# Designing a minibinder against nitrate reductase

The target is nitrate reductase from Rhodobacterales, possibly a single domain of it.

Target sequence: MSYAAQIKGKAATLWHIQRVRRMVREMAGAGQLALITVVELDCKDPSCPGPATQITILGPDLVRRNFSIHLPVHAIRTADLSAIRT

Starting binder: SREEMAEAVALAKRAIRAAARGGDVRRIVGAAEAAIFAVREYKHDRRFKRQMKRAARRGLRILRHSPRDAEFKRLMREILRILN

Predicted structure:
């Protein structure tokens, strides 16, 4: 893998991480104080087409909510985040 | 982003207040761990660096005689190490 292709791959992944972070913030509700972390992790589950995405939401009550989505971050759409709306 | 930086500083401050009131150690430490993740991401932002260092120093001062908060204080010191 060329150096340029590595940089493009990392930049695209970061852009999708920020995209998903924005989607989660919108679903969590306007004005909510929350720290939202989005990471891609290796996934060994047969349902994963590749890496999985883990989302952590830490709100003002200091309670962590963790969500695992068996999709790479670039493939995540609003429908995949429905569990977060609770 | 600017919004995420502000949220990380605010949650660190909430964690310090919770620790000062004898709050749930697991939640307080978890909040500090999350704050360190943000610190590593945004450590080069001058405003965030200043705000987070101020919060961490204040937390260590408030909790200096609190042995139950030893892990939280260790994480506050780690924040200062990353940001120096």
């Amino acid at each position: 893998m060329s150096y340029a292709a590595q940089i493009k791959g990392k930049a695209a992944t970061l852009w999708h991480i920020q995209r998903v972070r924005r989607m989660v913030r919108e679903m969590a509700g306007a004005g909510q104080l929350a720290l939202i972390t989005v990471v891609e992790l290796d996934c060994k589950d047969p349902s994963c087409p590749g890496p999985a995405t883990q989302i952590t939401i830490l709100g003002p009550d200091l309670v962590r909510r963790n969500f695992s989505i068996h999709l790479p971050v670039h493939a995540i759409r609003t429908a995949d985040l429905s569990a977060i709306r609770t | 982003s600017r919004e995420e930086m502000a949220e990380a500083v605010a949650l660190a401050k909430r964690a310090i207040r919770a620790a000062a009131r004898g709050g749930d150690v697991r939640r307080i430490v978890g909040a500090a761990e999350a704050a360190i993740f943000a610190v590593r991401e945004y450590k080069h932002d001058r405003r965030f660096k200043r705000q987070m260092k101020r919060a961490a120093r204040r937390g260590l001062r408030i909790l200096r005689h609190s042995p139950r908060d030893a892990e939280f204080k260790r994480l506050m010191r780690e924040i200062l190490r990353i940001l120096n």

All structures and outcomes described here are a model's predictions, and none has been measured.

## Mutant 1: A31→V and E33→I

These changes in binder helix 2 come out behind the starting design in the prediction. Both add branched, hydrophobic side chains, but neither design can be placed reliably on the target, so contacts offer no explanation. The starting design remains the baseline.

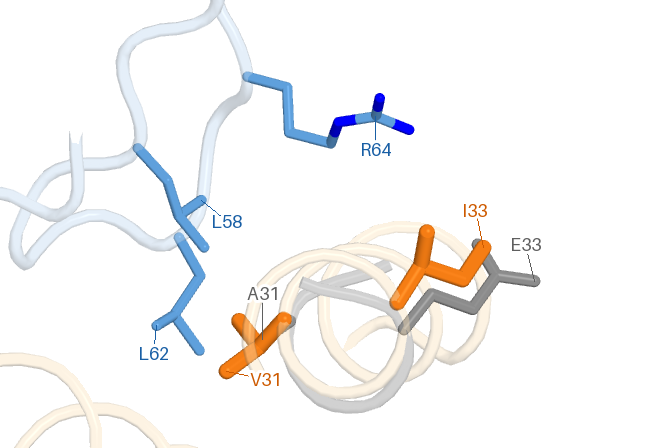
A31→V and E33→I, with old side chains in gray, new ones in orange, and target L58, L62 and R64 in blue. The close-ups each come from a single predicted structure, whose polar contacts are dashed; the text follows the consensus of the predictions, so the two can differ.

## Mutant 2: R14→P

Proline at position 14 is disfavored by the calculation and is dropped. The binding mode remains uncertain. Proline lacks the backbone NH needed for helical hydrogen bonding, so it may distort helix 1.

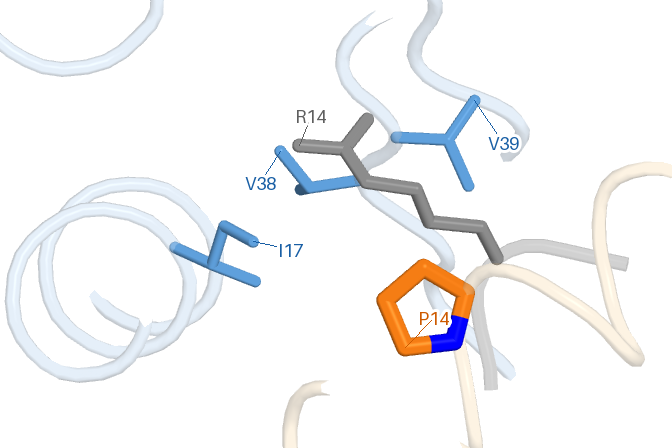
R14→P, with the old binder superimposed on the new pose, near target I17, V38 and V39.

## Mutant 3: E3→R and E7→L

Predicted binding is greatly improved, and this mutant becomes the baseline. The binder now settles into a defined site. In helix 1, L7 rests against target L33 and L35, while R3 hydrogen-bonds to target Q32 and lies against target R25 despite their like charges. Leucine plausibly suits those nonpolar neighbors better than glutamate does, although this mutant cannot separate the two changes.

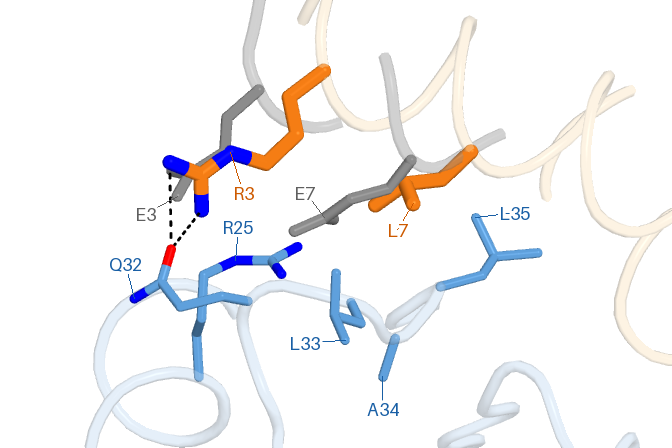
E3→R and E7→L beside target R25, Q32, L33 and L35.

## Mutant 4: L7→Y and F37→S

The pair is predicted to be harmless but brings no gain, so the baseline stands. Y7 retains target L33 and trades target L35 for R25 and A34. On helix 2, the small S37 still meets target T37 but no longer reaches V39. Binder L11 gains contacts as R3 and E4 lose hydrogen bonds, so the effects may cancel.

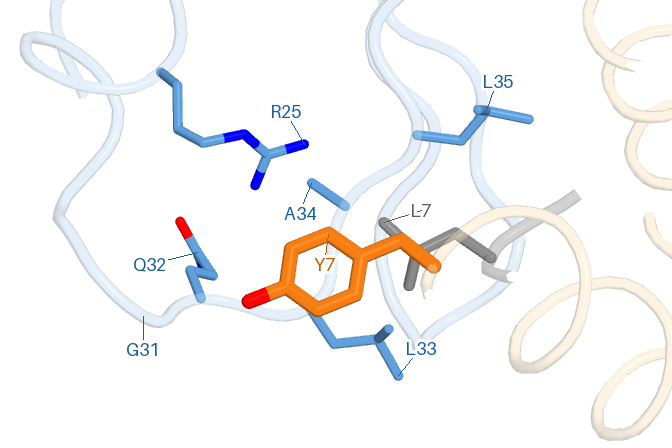
L7→Y with target R25, L33, A34 and L35.

## Mutant 5: R3→F

Predicted binding is essentially unchanged, and R3 stays. Phenylalanine removes the positive charge beside target R25, but gives up the hydrogen bond to target Q32 and only grazes the surface. Arginine's particular interactions therefore seem dispensable here.

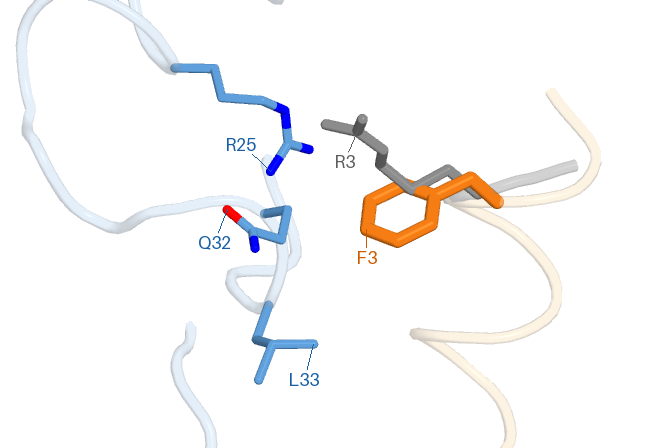
R3→F near target R25, Q32 and L33.

## Mutant 6: R14→M and A15→V

The calculation disfavors these helix 1 changes, and neither is kept. R14 lies across target P60 and L62, whereas M14 reaches only P60, leaving L62 to the enlarged V15. Binder R3 and E4 also lose hydrogen bonds, but mutants 4 and 5 tolerate that loss, so the cause more likely lies at position 14 or 15.

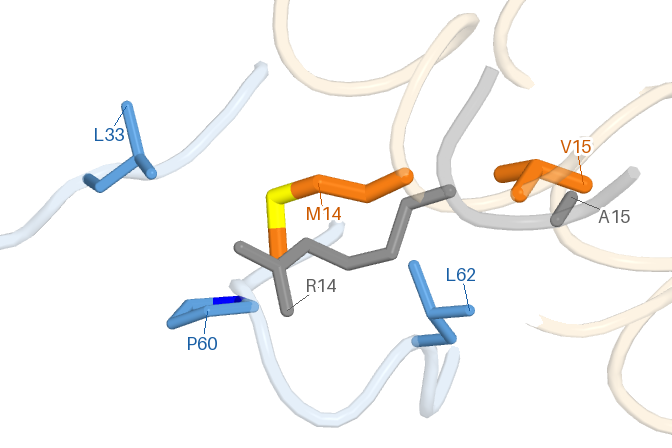
R14→M and A15→V with target L33, P60 and L62.

## Mutant 7: A34→T

This single change is predicted to be helpful and joins the baseline. Alanine at this helix 2 position touches only target L58, while threonine also reaches T56 on the same strand. The slightly larger side chain probably fills spare room, and its methyl and hydroxyl groups suit a partly polar surface.

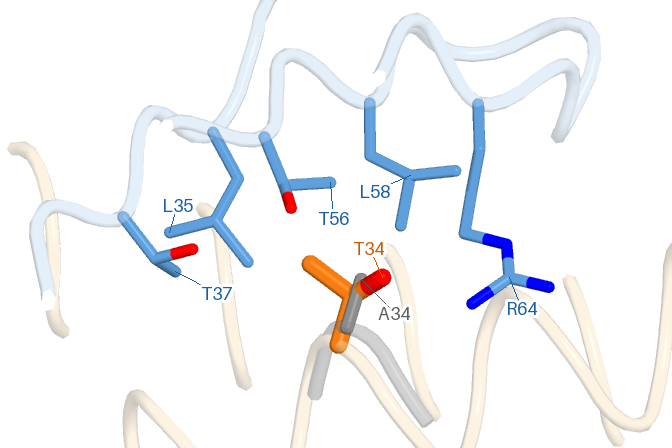
A34→T among target L35, T37, T56 and L58.

## Mutant 8: G30→E and H44→D

The mutant falls behind in the prediction and is set aside. Binder G30 only brushes target R64, whereas E30 forms a salt bridge and a backbone hydrogen bond with it. Loop position 44 has no lasting target contact in either form. Binder A31 loses touch with target L62, which may contribute, but an indirect cost from D44 is also possible. A new salt bridge does not guarantee a gain.

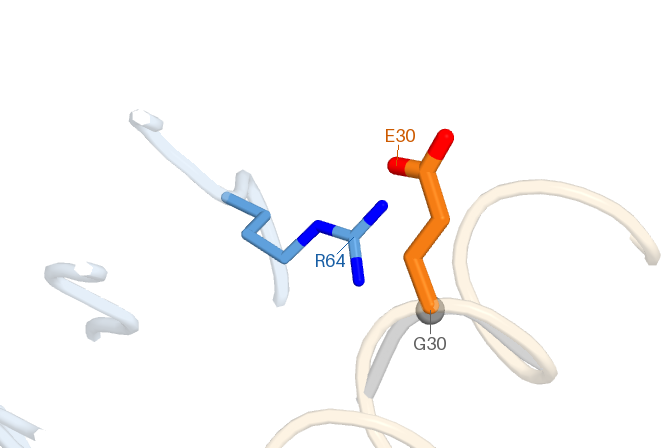
G30→E beside target R64.

## Mutant 9: E4→L and L11→Y

The prediction puts this pair level with the baseline, which is retained. Binder L11 touches target L35 and L58. Y11 extends that contact to G59, P60 and L62 and hydrogen-bonds to the target backbone at L33 and L58. Meanwhile, L4 cannot maintain E4's salt bridge to target R25 or its hydrogen bond to the backbone of target I36. A gain at one position may mask a loss at the other.

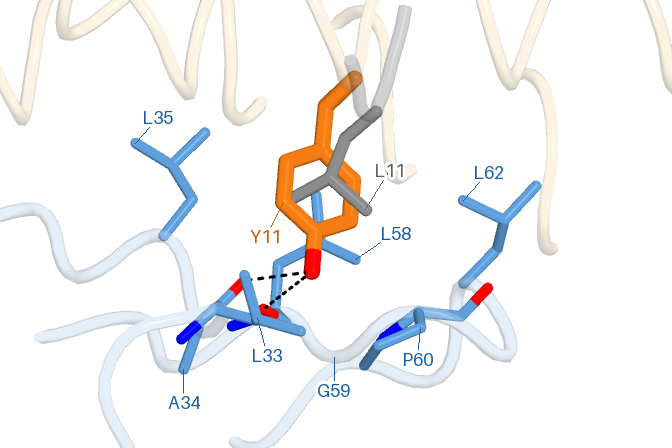
L11→Y with target L33, L35, L58, P60 and L62.

## Mutant 10: F37→Y and E41→Q

Predicted binding is reduced, so both helix 2 changes are discarded. Y37 meets target T37 and V39 just as phenylalanine does. Neutral Q41, however, loses E41's salt bridge and hardly reaches target R21. The missing charge is the likelier cause, though it is not tested alone.

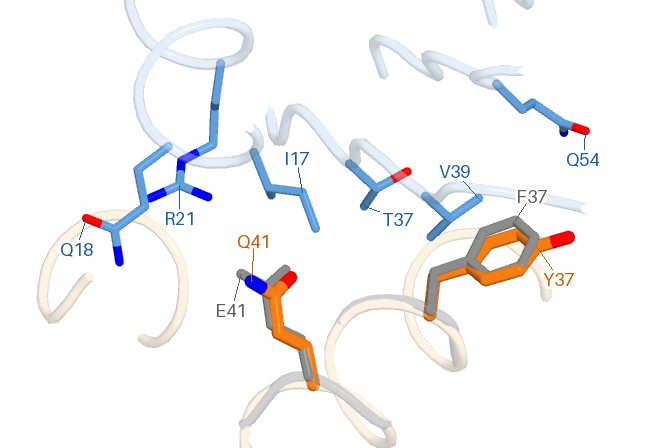
F37→Y and E41→Q near target R21, T37 and V39.

## Mutant 11: R27→W and F37→P

This combination is strongly disfavored by the calculation, and the baseline holds. Binder R27 lies along target L62 and V63, while W27 keeps only V63. P37 preserves the contacts with target T37 and V39, but a proline within helix 2 may bend or destabilize it. That could explain a penalty larger than the lost contact suggests.

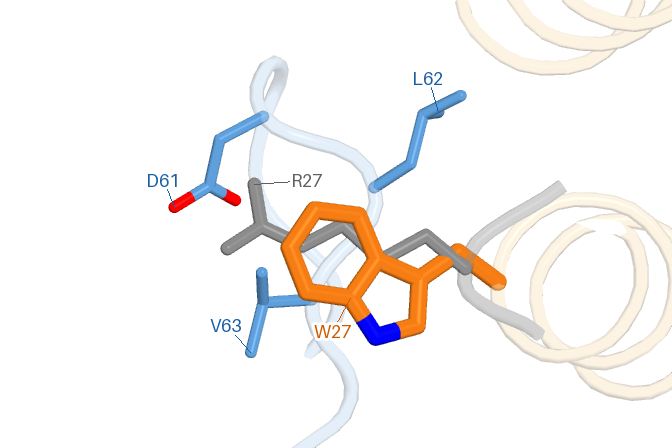
R27→W beside target D61, L62 and V63.

## Mutant 12: L11→Y and F37→E

Together these changes come out ahead in the prediction and form the new baseline. Y11 spreads over target residues 33 to 35, 58 to 60 and L62, hydrogen-bonding to the backbone of L33. E37 gives up target V39 but gains a hydrogen bond to target T37.

Nearby contacts shift too. Binder R14 bonds to the backbone of target P60, E4 loses its bond to target I36, and binder T34 picks up target L35 as L7 and A38 release it. Unlike mutant 9, this design combines tyrosine with an intact E4 salt bridge, although E37 could equally account for the gain.

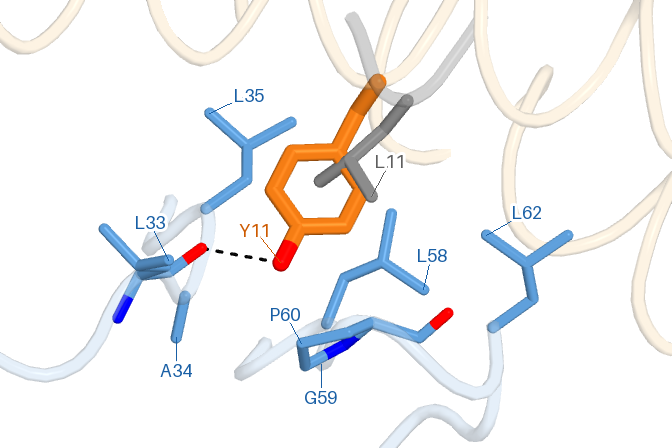
L11→Y among target L33, A34, L35, L58, P60 and L62.

## Mutant 13: E4→Q and A31→W

The pair is predicted to be very harmful and is not kept. Q4 loses the salt bridge to target R25, though it gains contact with target L35 and a hydrogen bond to the I36 backbone. W31 meets target L58 and L62, as alanine does, with much more bulk. Binder Y11 loses target L33 and A34, suggesting that tryptophan wedges the surfaces apart. Crowding and the lost charge may both contribute.

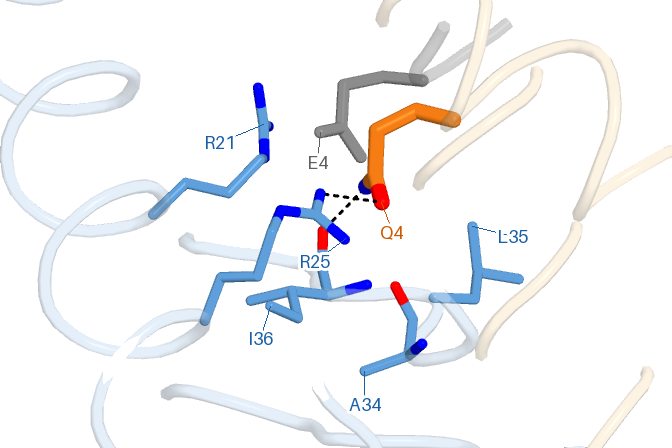
E4→Q with target R21, R25, L35 and I36.

## Mutant 14: T34→A

Returning to alanine reduces predicted binding, so T34 stays. The shorter side chain keeps target L58 but loses L35 and T56, and binder Y11, A31 and E37 also shed interactions. In agreement with mutant 7, threonine appears to help seat helix 2 against the target strands.

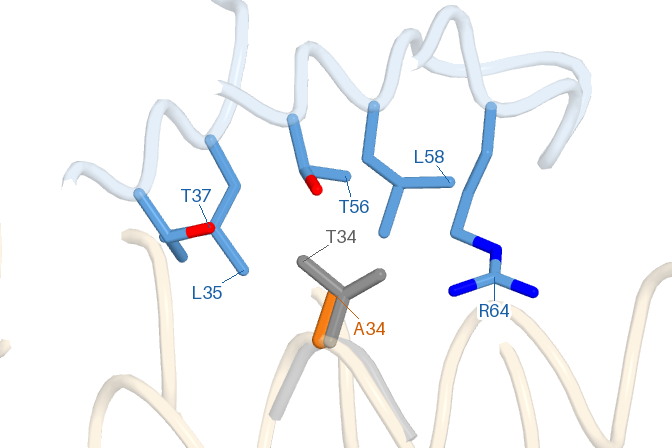
T34→A near target L35, T56 and L58.

## Mutant 15: A8→G

The calculation is indifferent to this helix 1 change, and A8 is retained. Removing the methyl group leaves only a glancing contact with target L35, so that methyl probably contributes little.

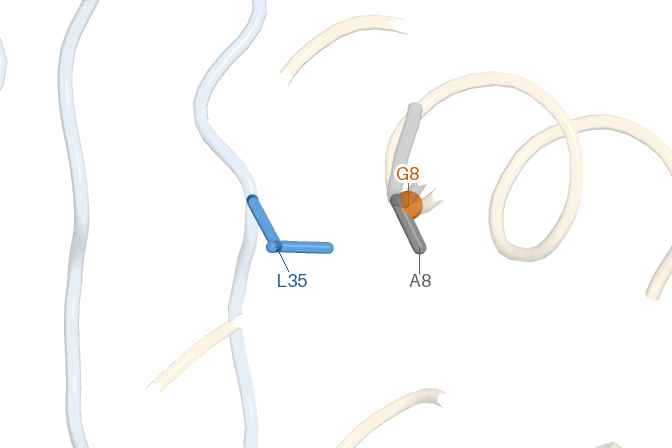
A8→G beside target L35.

## Mutant 16: Y11→S and A35→L

Predicted binding stays about the same, and the baseline is kept. Serine loses tyrosine's broad contact and its hydrogen bond, while binder R14 and R27 lose their bonds to the target backbone. The new binder L35, like the alanine it replaces, scarcely meets target L35, although binder A38 regains contact there. The contacts do not explain why so much loss is tolerated, but the result argues against treating Y11 as essential.

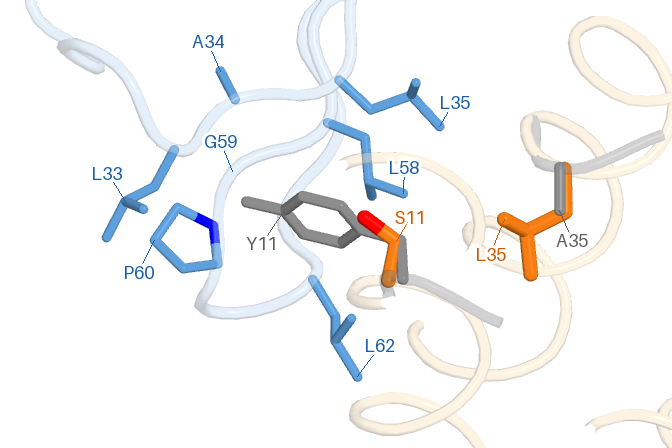
Y11→S and A35→L with target L33, L35, L58 and L62.

## Mutant 17: R3→E and Y11→F

These changes are predicted to be neutral and are not carried forward. F11 covers the same target residues as tyrosine without the hydrogen bond to the L33 backbone. E3 loses arginine's contact with target R25 and finds no stable partner, despite its complementary charge. Unless their effects cancel, neither the hydroxyl nor R3 matters much. Together with mutant 5, this points to L7 as the likelier source of the gain in mutant 3.

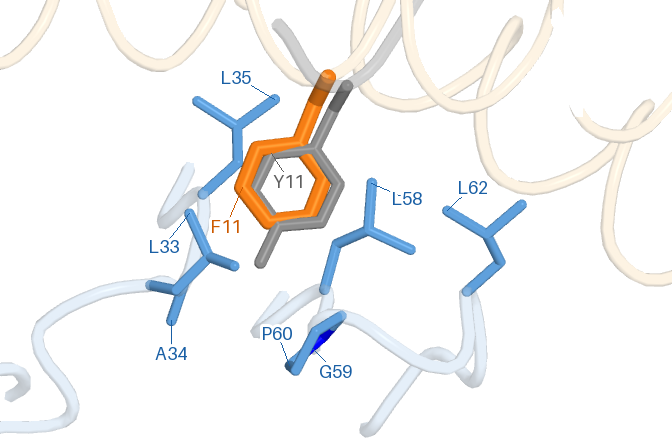
Y11→F among target L33, L35, L58, P60 and L62.

## The final design

Mutant 12 is the best design overall. It carries E3→R, E7→L, L11→Y, A34→T and F37→E, has a confidently modelled interface, and comes out far ahead of the start in the prediction.

Final binder: SRREMALAVAYAKRAIRAAARGGDVRRIVGAAETAIEAVREYKHDRRFKRQMKRAARRGLRILRHSPRDAEFKRLMREILRILN

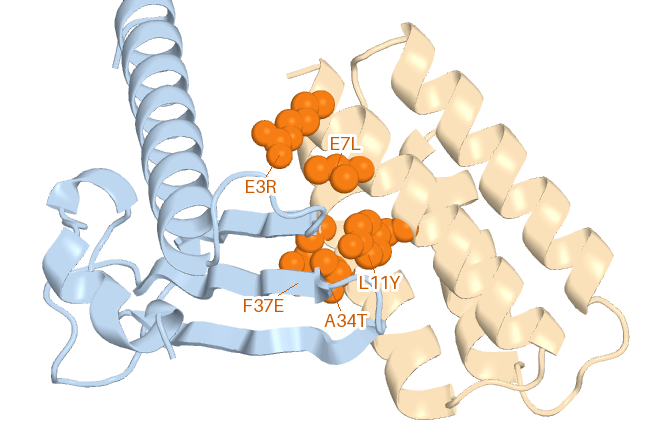
The final complex, with the target in pale blue, the binder in pale orange, and side chains that differ from the start as orange spheres.

## What this target wants from a binder

The predictions favor two helices covering the target's nonpolar patch of L33, L35, L58 and L62. The clearest preference is for threonine over alanine at binder position 34, against target T56 and L58. Position 7 appears to want a sizable uncharged side chain such as leucine or tyrosine. An aromatic ring at 11 covers the patch broadly, and Y11 is favored together with E37, although the ring is not indispensable. Positions 3 and 8 are tolerant.

Around the patch, the predictions favor keeping binder E4 and E41 opposite target R25 and R21, and binder R14 and R27 along target residues 60 to 63. They disfavor designs with proline in either helix or added bulk at position 31. These preferences rest mostly on paired changes, so they are less certain than the one at position 34.